The target was a WXG100 family type VII secretion target protein from Streptomyces, or possibly one domain of it.

Target sequence: MGSYNFDAAQILSQQLTQLEWKLKWLAGVRAQQRRALLGDETSDNWSGPKRHAFEQEFQRGQMALEQLAASAQQTKREVDKATAQARLQG

Starting nanobody binder, numbered sequentially along the chain: QVQLQESGGGLVQAGGSLRLSCAASGTIFSDDLMGWYRQAPGKEREFVATINTGGDTIYADSVKGRFTISRDNAKNTVYLQMNSLKPEDTAVYYCAVFHYSGSSISDVTIYWGQGTQVTVSS

The two are predicted to dock like this:
Amino acid sequence: MGSYNFDAAQILSQQLTQLEWKLKWLAGVRAQQRRALLGDETSDNWSGPKRHAFEQEFQRGQMALEQLAASAQQTKREVDKATAQARLQG
Amino acid sequence: QVQLQESGGGLVQAGGSLRLSCAASGTIFSDDLMGWYRQAPGKEREFVATINTGGDTIYADSVKGRFTISRDNAKNTVYLQMNSLKPEDTAVYYCAVFHYSGSSISDVTIYWGQGTQVTVSS
């Protein structure tokens, strides 16, 4: 009845925060690397089909990171809500 | 806008230590990441370390155990303690802020400092 595990919930909430910021960091690193790769406007690959393929693959990666971060955020909100509800009942 | 000013670089013998500082002016949000990158002559800029507002850190493998990043949130200042320095640590060290202005983690603006030279002699 009063068996909600507050310690486990806090650990999980912290781990989800850790995951979210690591995904944010990775998205930023990928953006920096893209800028470094595309900085030469005059290269033959800059405006051709290879550039379009690179841009599509880059955006797919950013979307995947975004989806994982959103899932971590939502799970953290659910954990924190459950913790808050348990405290009100205690 | 964020402006960054590095300090603490210099010449040091192998095995020695240096402490870099980077003061940020302007607005730093709780979601922003501060960190250090470096660029040796003829090489691409490479990641060194990053820290979030909660104090969690990520390091490049090449510096783990030797470098420690820290931040003072009240001063918007990030530090890099560099111990057991090696000649391959010679580079210009850049402070960076990854600023996330939108709801998407892909909406990142990267602010760079002007760099501070670190030279490690054998």
């Amino acid at each position: 009845m009063g068996s909600y595990n507050f310690d486990a919930a806090q650990i999980l909430s912290q781990q989800l925060t850790q995951l979210e910021w690591k995904l944010k960091w990775l998205a930023g690193v990928r953006a920096q690397q893209r800028r470094a790769l595309l900085g030469d406007e005059t290269s033959d690959n800059w405006s051709g089909p290879k550039r379009h393929a690179f841009e599509q693959e880059f955006q797919r990666g950013q979307m995947a990171l975004e989806q994982l971060a959103a899932s971590a955020q939502q799970t953290k909100r659910e954990v924190d809500k459950a913790t808050a509800q348990a405290r009100l009942q205690g | 806008q964020v402006q960054l000013q590095e300090s603490g670089g210099g010449l040091v013998q192998a095995g020695g230590s240096l402490r870099l500082s980077c003061a940020a002016s302007g607005t730093i949000f709780s979601d922003d990441l501060m960190g250090w990158y470096r660029q040796a002559p003829g090489k691409e800029r490479e990641f060194v370390a990053t820290i979030n507002t909660g104090g969690d850190t990520i390091y490049a493998d090449s510096v783990k155990g030797r470098f420690t990043i820290s931040r003072d949130n009240a001063k918007n200042t990030v530090y890099l303690q560099m111990n057991s320095l090696k000649p391959e640590d010679t580079a210009v060290y850049y402070c960076a802020v990854f600023h996330y202005s939108g709801s998407s983690i892909s909406d990142v603006t990267i602010y760079w400092g002007q760099g501070t030279q670190v030279t490690v002699s054998s």

All structures and outcomes described here were computed by structure prediction, not measured, and may not reflect real binding.

In terms of predicted binding, the mutant I105R/V108K was a large step backward from its parent, the starting nanobody. In CDR3, I105 had packed against target K24, A27, L65 and E66, while V108 only grazed G28 and A31. The mutant could not be placed reliably. Long, positively charged side chains may have suited these largely nonpolar surroundings poorly.

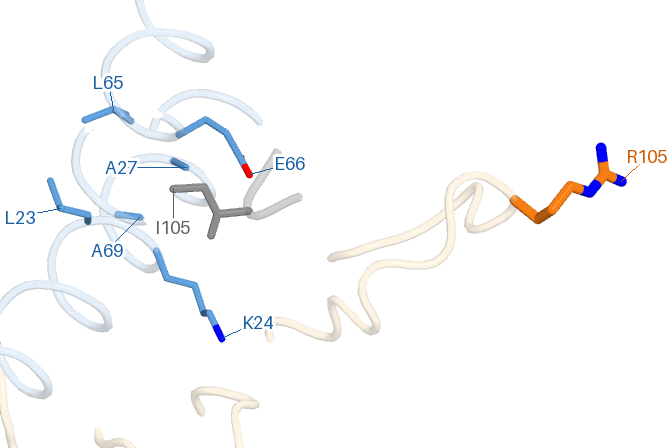
I105R overlaid on the parent's pose near target K24, A27, L65 and E66, with the old side chain gray, the new one orange and target residues blue. In every panel, a dashed line is a polar contact in that particular model; a bond that most other predictions lack is treated as absent in the text.

The CDR3 mutations F98L and V108T were predicted to destabilize the complex. The ring of F98 had rested on target G28 and V29, where glycine's lack of a side chain leaves room for a flat group. Leucine may have covered this patch less well, and threonine added polarity nearby, but no dependable pose was obtained to check either idea.

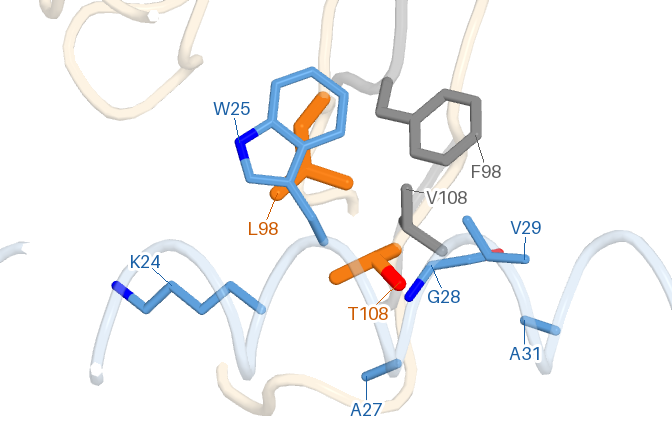
F98L and V108T near target G28, V29 and A31.

Y100F/S104H, also in CDR3, counted as a loss for predicted binding. Y100 had lain against target K24 and hydrogen-bonded to its backbone, and S104 had hydrogen-bonded to target E66. Phenylalanine keeps the ring but lacks the hydroxyl, so it may have forfeited the bond to K24. The mutant's placement remained uncertain.

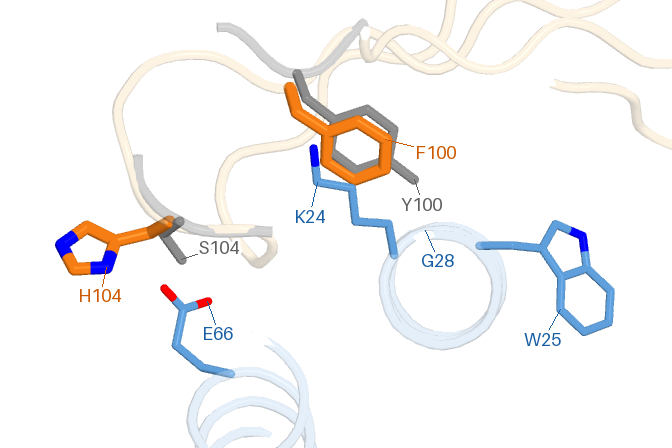
Y100F and S104H near target K24 and E66.

N52S/Y100K appeared to leave predicted affinity much lower. N52, in CDR2, had touched target W21, which a shorter serine might not reach. Lysine at 100 removed the aromatic ring and would have brought a positive charge close to target K24. Both explanations were inferences, since no binding mode emerged clearly.

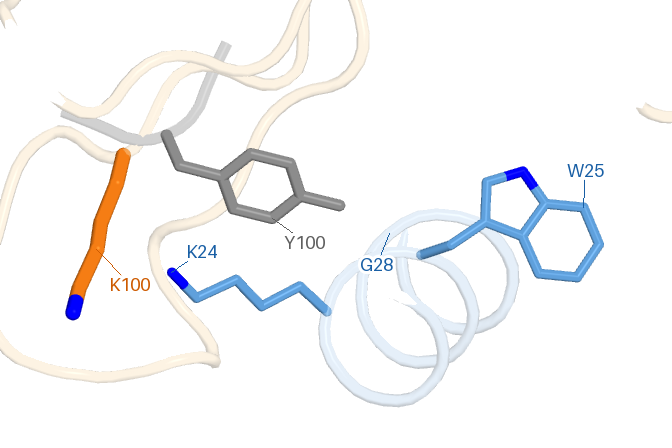
Y100K near target K24, W25 and G28.

The modelled grip of the I58L/I105L mutant on the target loosened. I58, in CDR2, had packed against target W21 and W25, and I105 against the patch around A27 and L65. Leucine is similarly hydrophobic but branches farther from the backbone, so shape may have mattered at one or both sites. The model gave no trustworthy pose.

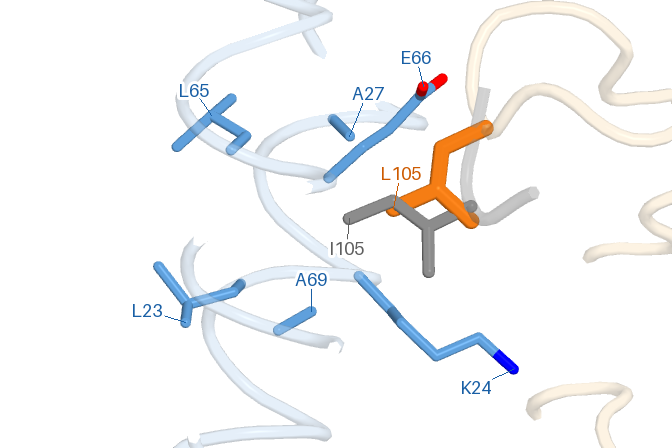
I105L near target K24, A27, L65 and E66.

For predicted binding, T50M/I110S was a major setback relative to the parent. T50, in CDR2, had sat against target W21 and W25, and I110, in CDR3, against target Q32. Methionine might have crowded the tryptophans, and serine offered little surface to the glutamine, although the mutant's position was too uncertain to show either effect.

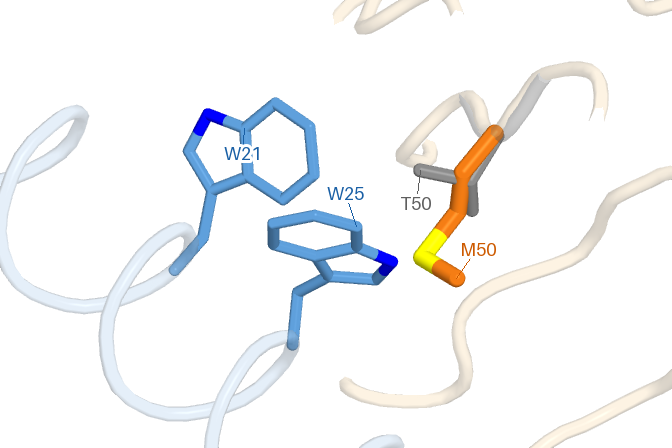
T50M overlaid on the parent's pose near target W21 and W25.

F98S/I110L was predicted to destabilize the complex severely. Serine removed the ring that had covered target G28 and V29, while leucine reshaped the side chain facing target Q32. Loss of the ring was the larger chemical change, but the mutations were not separated, and no reliable pose was found.

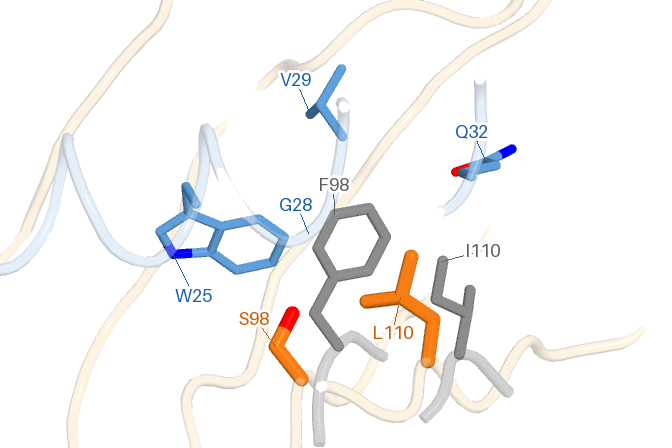
F98S and I110L near target G28, V29 and Q32.

The CDR3 mutant S104Y/S106T came out as a gain for predicted binding. Y104 traded serine's hydrogen bond to target E66 for packing against that residue. S106 had only brushed target Q62 and E66, whereas T106 packed against Q62 and hydrogen-bonded to E66 through both backbone and side chain.

Elsewhere, binder I105 reached target A69 and framework W112 reached target Q32, while binder D56 lost its packing against target Q18. The extra methyl group of threonine and the tyrosine ring may together have seated the loop more snugly around E66. This mutant became the parent.

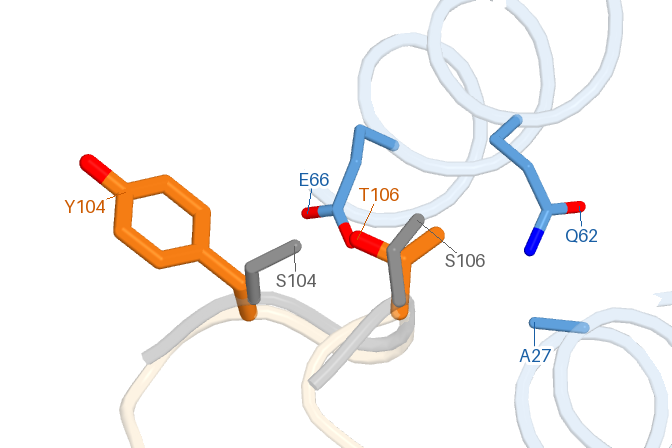
S104Y and S106T near target A27, Q62 and E66.

It seemed that F98L/I110Q left predicted affinity far below that of the new parent. Leucine again replaced the ring over target G28 and V29, and a flexible, polar glutamine replaced the isoleucine against target Q32. The model did not settle on a pose, but the result was consistent with a need for phenylalanine at 98.

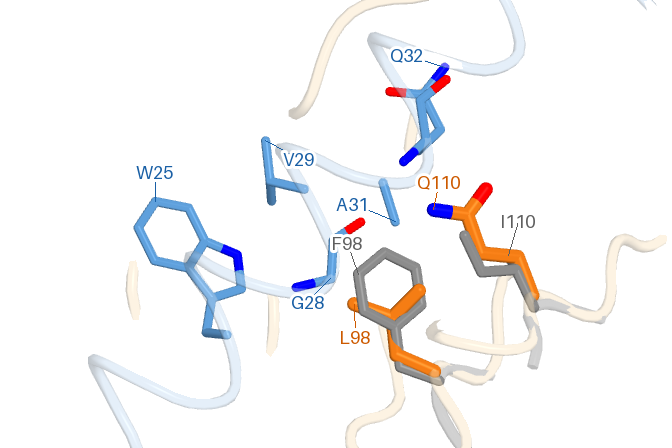
F98L and I110Q overlaid on the parent's pose near target G28, V29 and Q32.

With Y104S/I105L, the predicted hold on the target slackened. The restored serine scarcely reached target E66. L105 kept target K24, A27, L65 and E66 but lost L23 and A69, and its backbone hydrogen bond moved from E66 to Q62. Binder T106 lost its bonds to E66, and F98 lost target V29.

New contacts from binder I58 to target K22 and from Y100 to the backbone of target G28 evidently did not compensate. The changes suggested that T106 depended on its neighbours to hold it against E66.

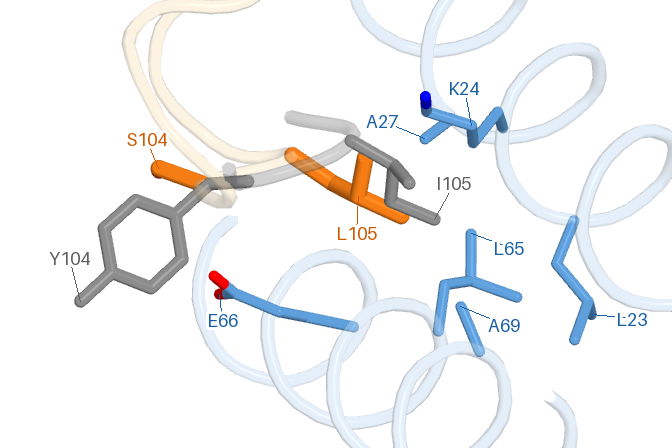
Y104S and I105L near target L23, Q62's neighbouring helix residues L65 and E66, and A69.

In terms of computed binding, D31E/Y100Q fell far behind the parent. D31, in CDR1, had formed a salt bridge with target K24, and Y100 had packed against and hydrogen-bonded to the same lysine. Both replacements made only marginal contact with it, even though glutamate kept the negative charge.

The binder shifted, gaining contacts with target Q18 and A70. F98 moved from target G28 toward W25, L33 lost target W25, and D56 lost its hydrogen bond to Q18. Releasing K24 from both loops at once may have allowed the slip.

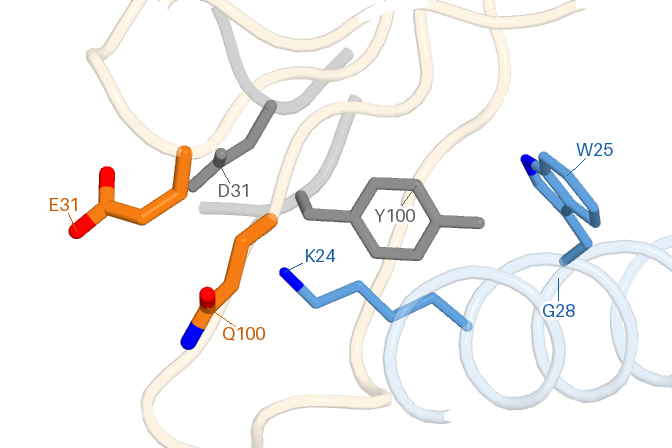
D31E and Y100Q near target K24, W25 and G28.

Y100W/T106K was expected to leave the complex much less stable. Tryptophan is bulkier than the tyrosine that had bonded to target K24 and lacks its hydroxyl. Lysine could in principle pair with target E66, but it replaced the compact threonine that had fitted against Q62 and E66. No well-defined pose resulted.

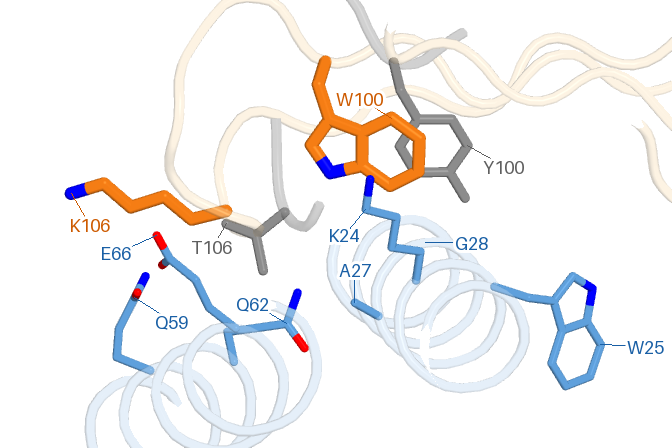
Y100W and T106K near target K24, Q62 and E66.

Y104L/I105T ranked as a heavy loss for predicted binding. Leucine removed the ring lying against target E66. Threonine kept isoleucine's branching but was smaller and more polar, probably a poor match for target L23, A27, L65 and A69. The mutant's own contacts could not be established.

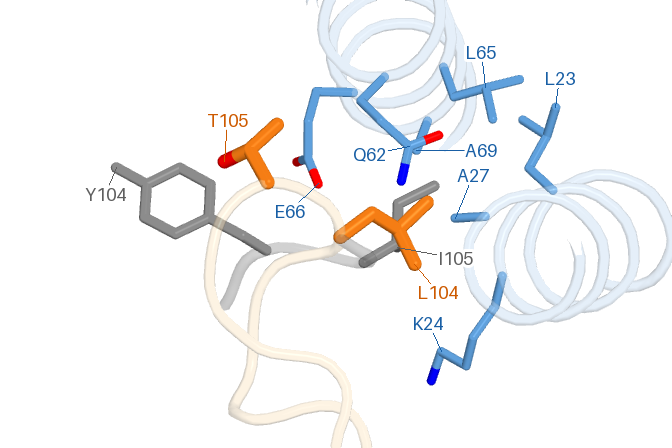
Y104L and I105T overlaid on the parent's pose near target L23, A27, L65, E66 and A69.

I105L/T106F appeared to lower predicted affinity sharply. Leucine again replaced the isoleucine beside target A27 and L65, and phenylalanine removed the hydroxyl that had bonded to target E66 while adding bulk near Q62. Either could have unseated the loop, and the binder's placement was left unresolved.

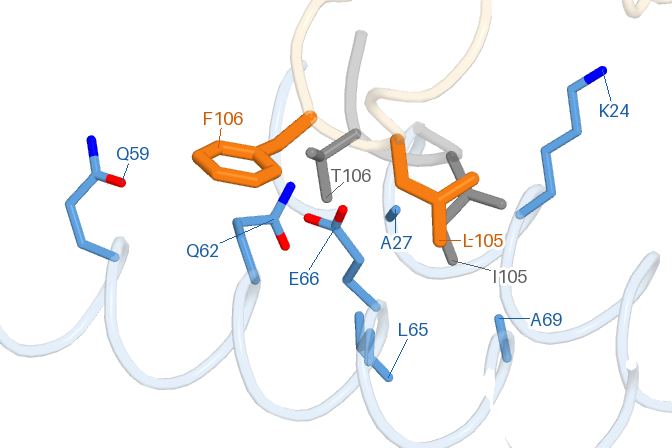
I105L and T106F near target A27, Q62, L65 and E66.

The modelled grip of the D31S/D56F mutant tightened. At binder position 31, the salt bridge to target K24 gave way to a backbone hydrogen bond with it. In CDR2, D56 had hydrogen-bonded to target Q18 and touched W21, whereas F56 packed against Q18, W21 and K22. Nearby, binder I58 exchanged W21 for K22.

A phenyl ring plausibly suited the tryptophan and the aliphatic stretches of glutamine and lysine better than a carboxylate, though its effect was not isolated from that of D31S. Both mutations were carried forward.

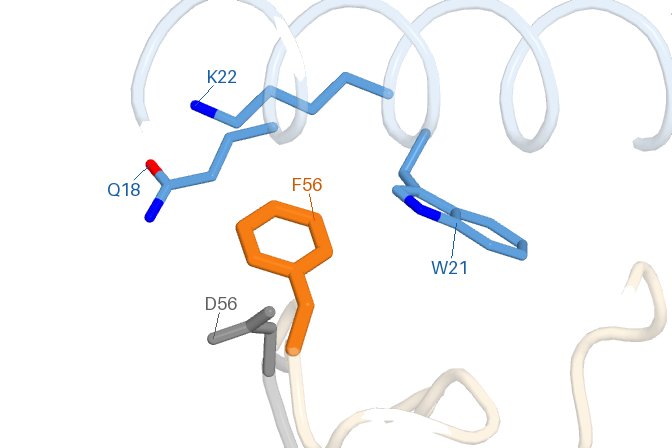
D56F near target Q18, W21 and K22.

For predicted binding, F98G/Y100K was a long step back from this parent. It removed the CDR3 rings that had covered target G28, V29 and K24. Glycine may also have loosened the loop, and lysine would have faced a like charge, but the pose was too uncertain to interpret.

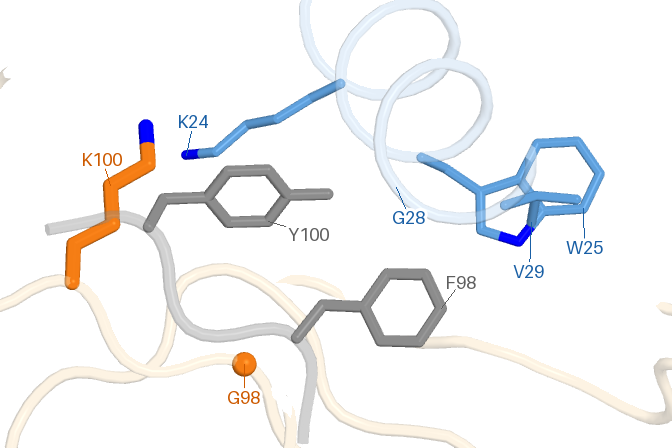
F98G and Y100K overlaid on the parent's pose near target K24, G28 and V29.

F98L/V108T, now made in the updated parent, was predicted to destabilize the complex strongly. Here binder V108 had packed against target G28, beside F98, so both mutations altered the cover over that glycine. Again there was no dependable pose. The gains made elsewhere had apparently not made this pair tolerable.

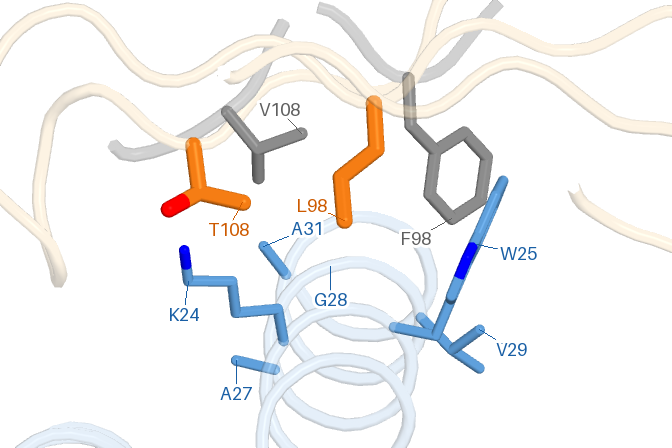
F98L and V108T near target A27, G28 and V29.

F29S/I110T proved favorable for predicted binding. T110 kept isoleucine's packing against target Q32 and added a hydrogen bond, as suits a branched, hydroxyl-bearing side chain beside an amide. Binder position 29, in CDR1, made no lasting target contact before or after, so the contacts did not reveal its contribution. Both mutations were retained.

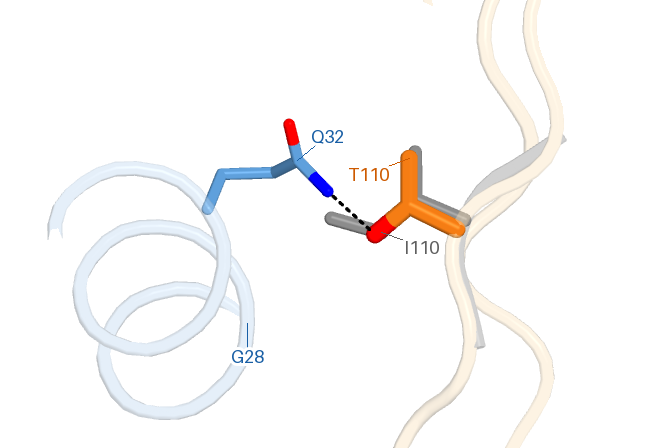
I110T near target G28 and Q32.

This mutant, carrying F29S, D31S, D56F, S104Y, S106T and I110T, was the best design overall. It was predicted to bind far better than the starting nanobody, with moderate confidence in the modelled interface.

Final sequence: QVQLQESGGGLVQAGGSLRLSCAASGTISSSDLMGWYRQAPGKEREFVATINTGGFTIYADSVKGRFTISRDNAKNTVYLQMNSLKPEDTAVYYCAVFHYSGSYITDVTTYWGQGTQVTVSS

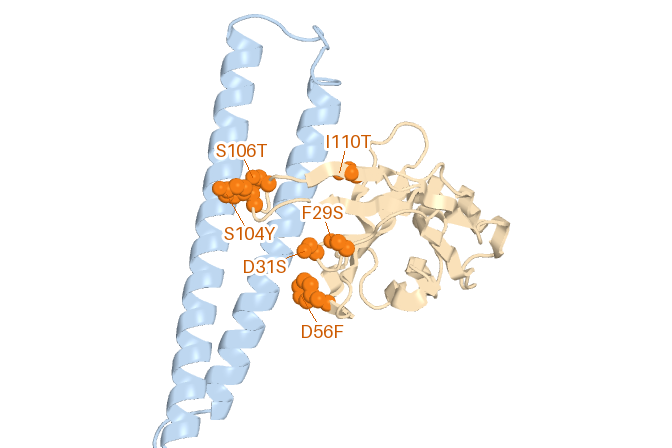
The final complex, with the target pale blue, the binder pale orange and side chains that differ from the start as orange spheres.

Overall, the predictions favored broad, mostly uncharged coverage of the target's helical surface. Binder L33, F47, T50, N52, F56 and I58 enclosed the region around target W21 and W25, with an aromatic ring favored at 56. In CDR3, the preferred residues were phenylalanine at 98 over G28 and V29, supported by V108, tyrosine at 100 against K24, and isoleucine at 105 against L23, A27, L65 and A69.

At the polar sites, the predictions favored packing combined with hydrogen bonding: Y104 and T106 at target E66, and T110 and W112 at target Q32. The salt bridge to K24 was dispensable, at least with S31 alongside F56.

The predictions argued against replacing F98, Y100 or I105, even conservatively, against introducing lysine or arginine at the tested CDR3 positions, and against bulky residues at 106. Because every mutant carried paired mutations, these preferences remained inferences, best supported where different partner mutations led to a similar result.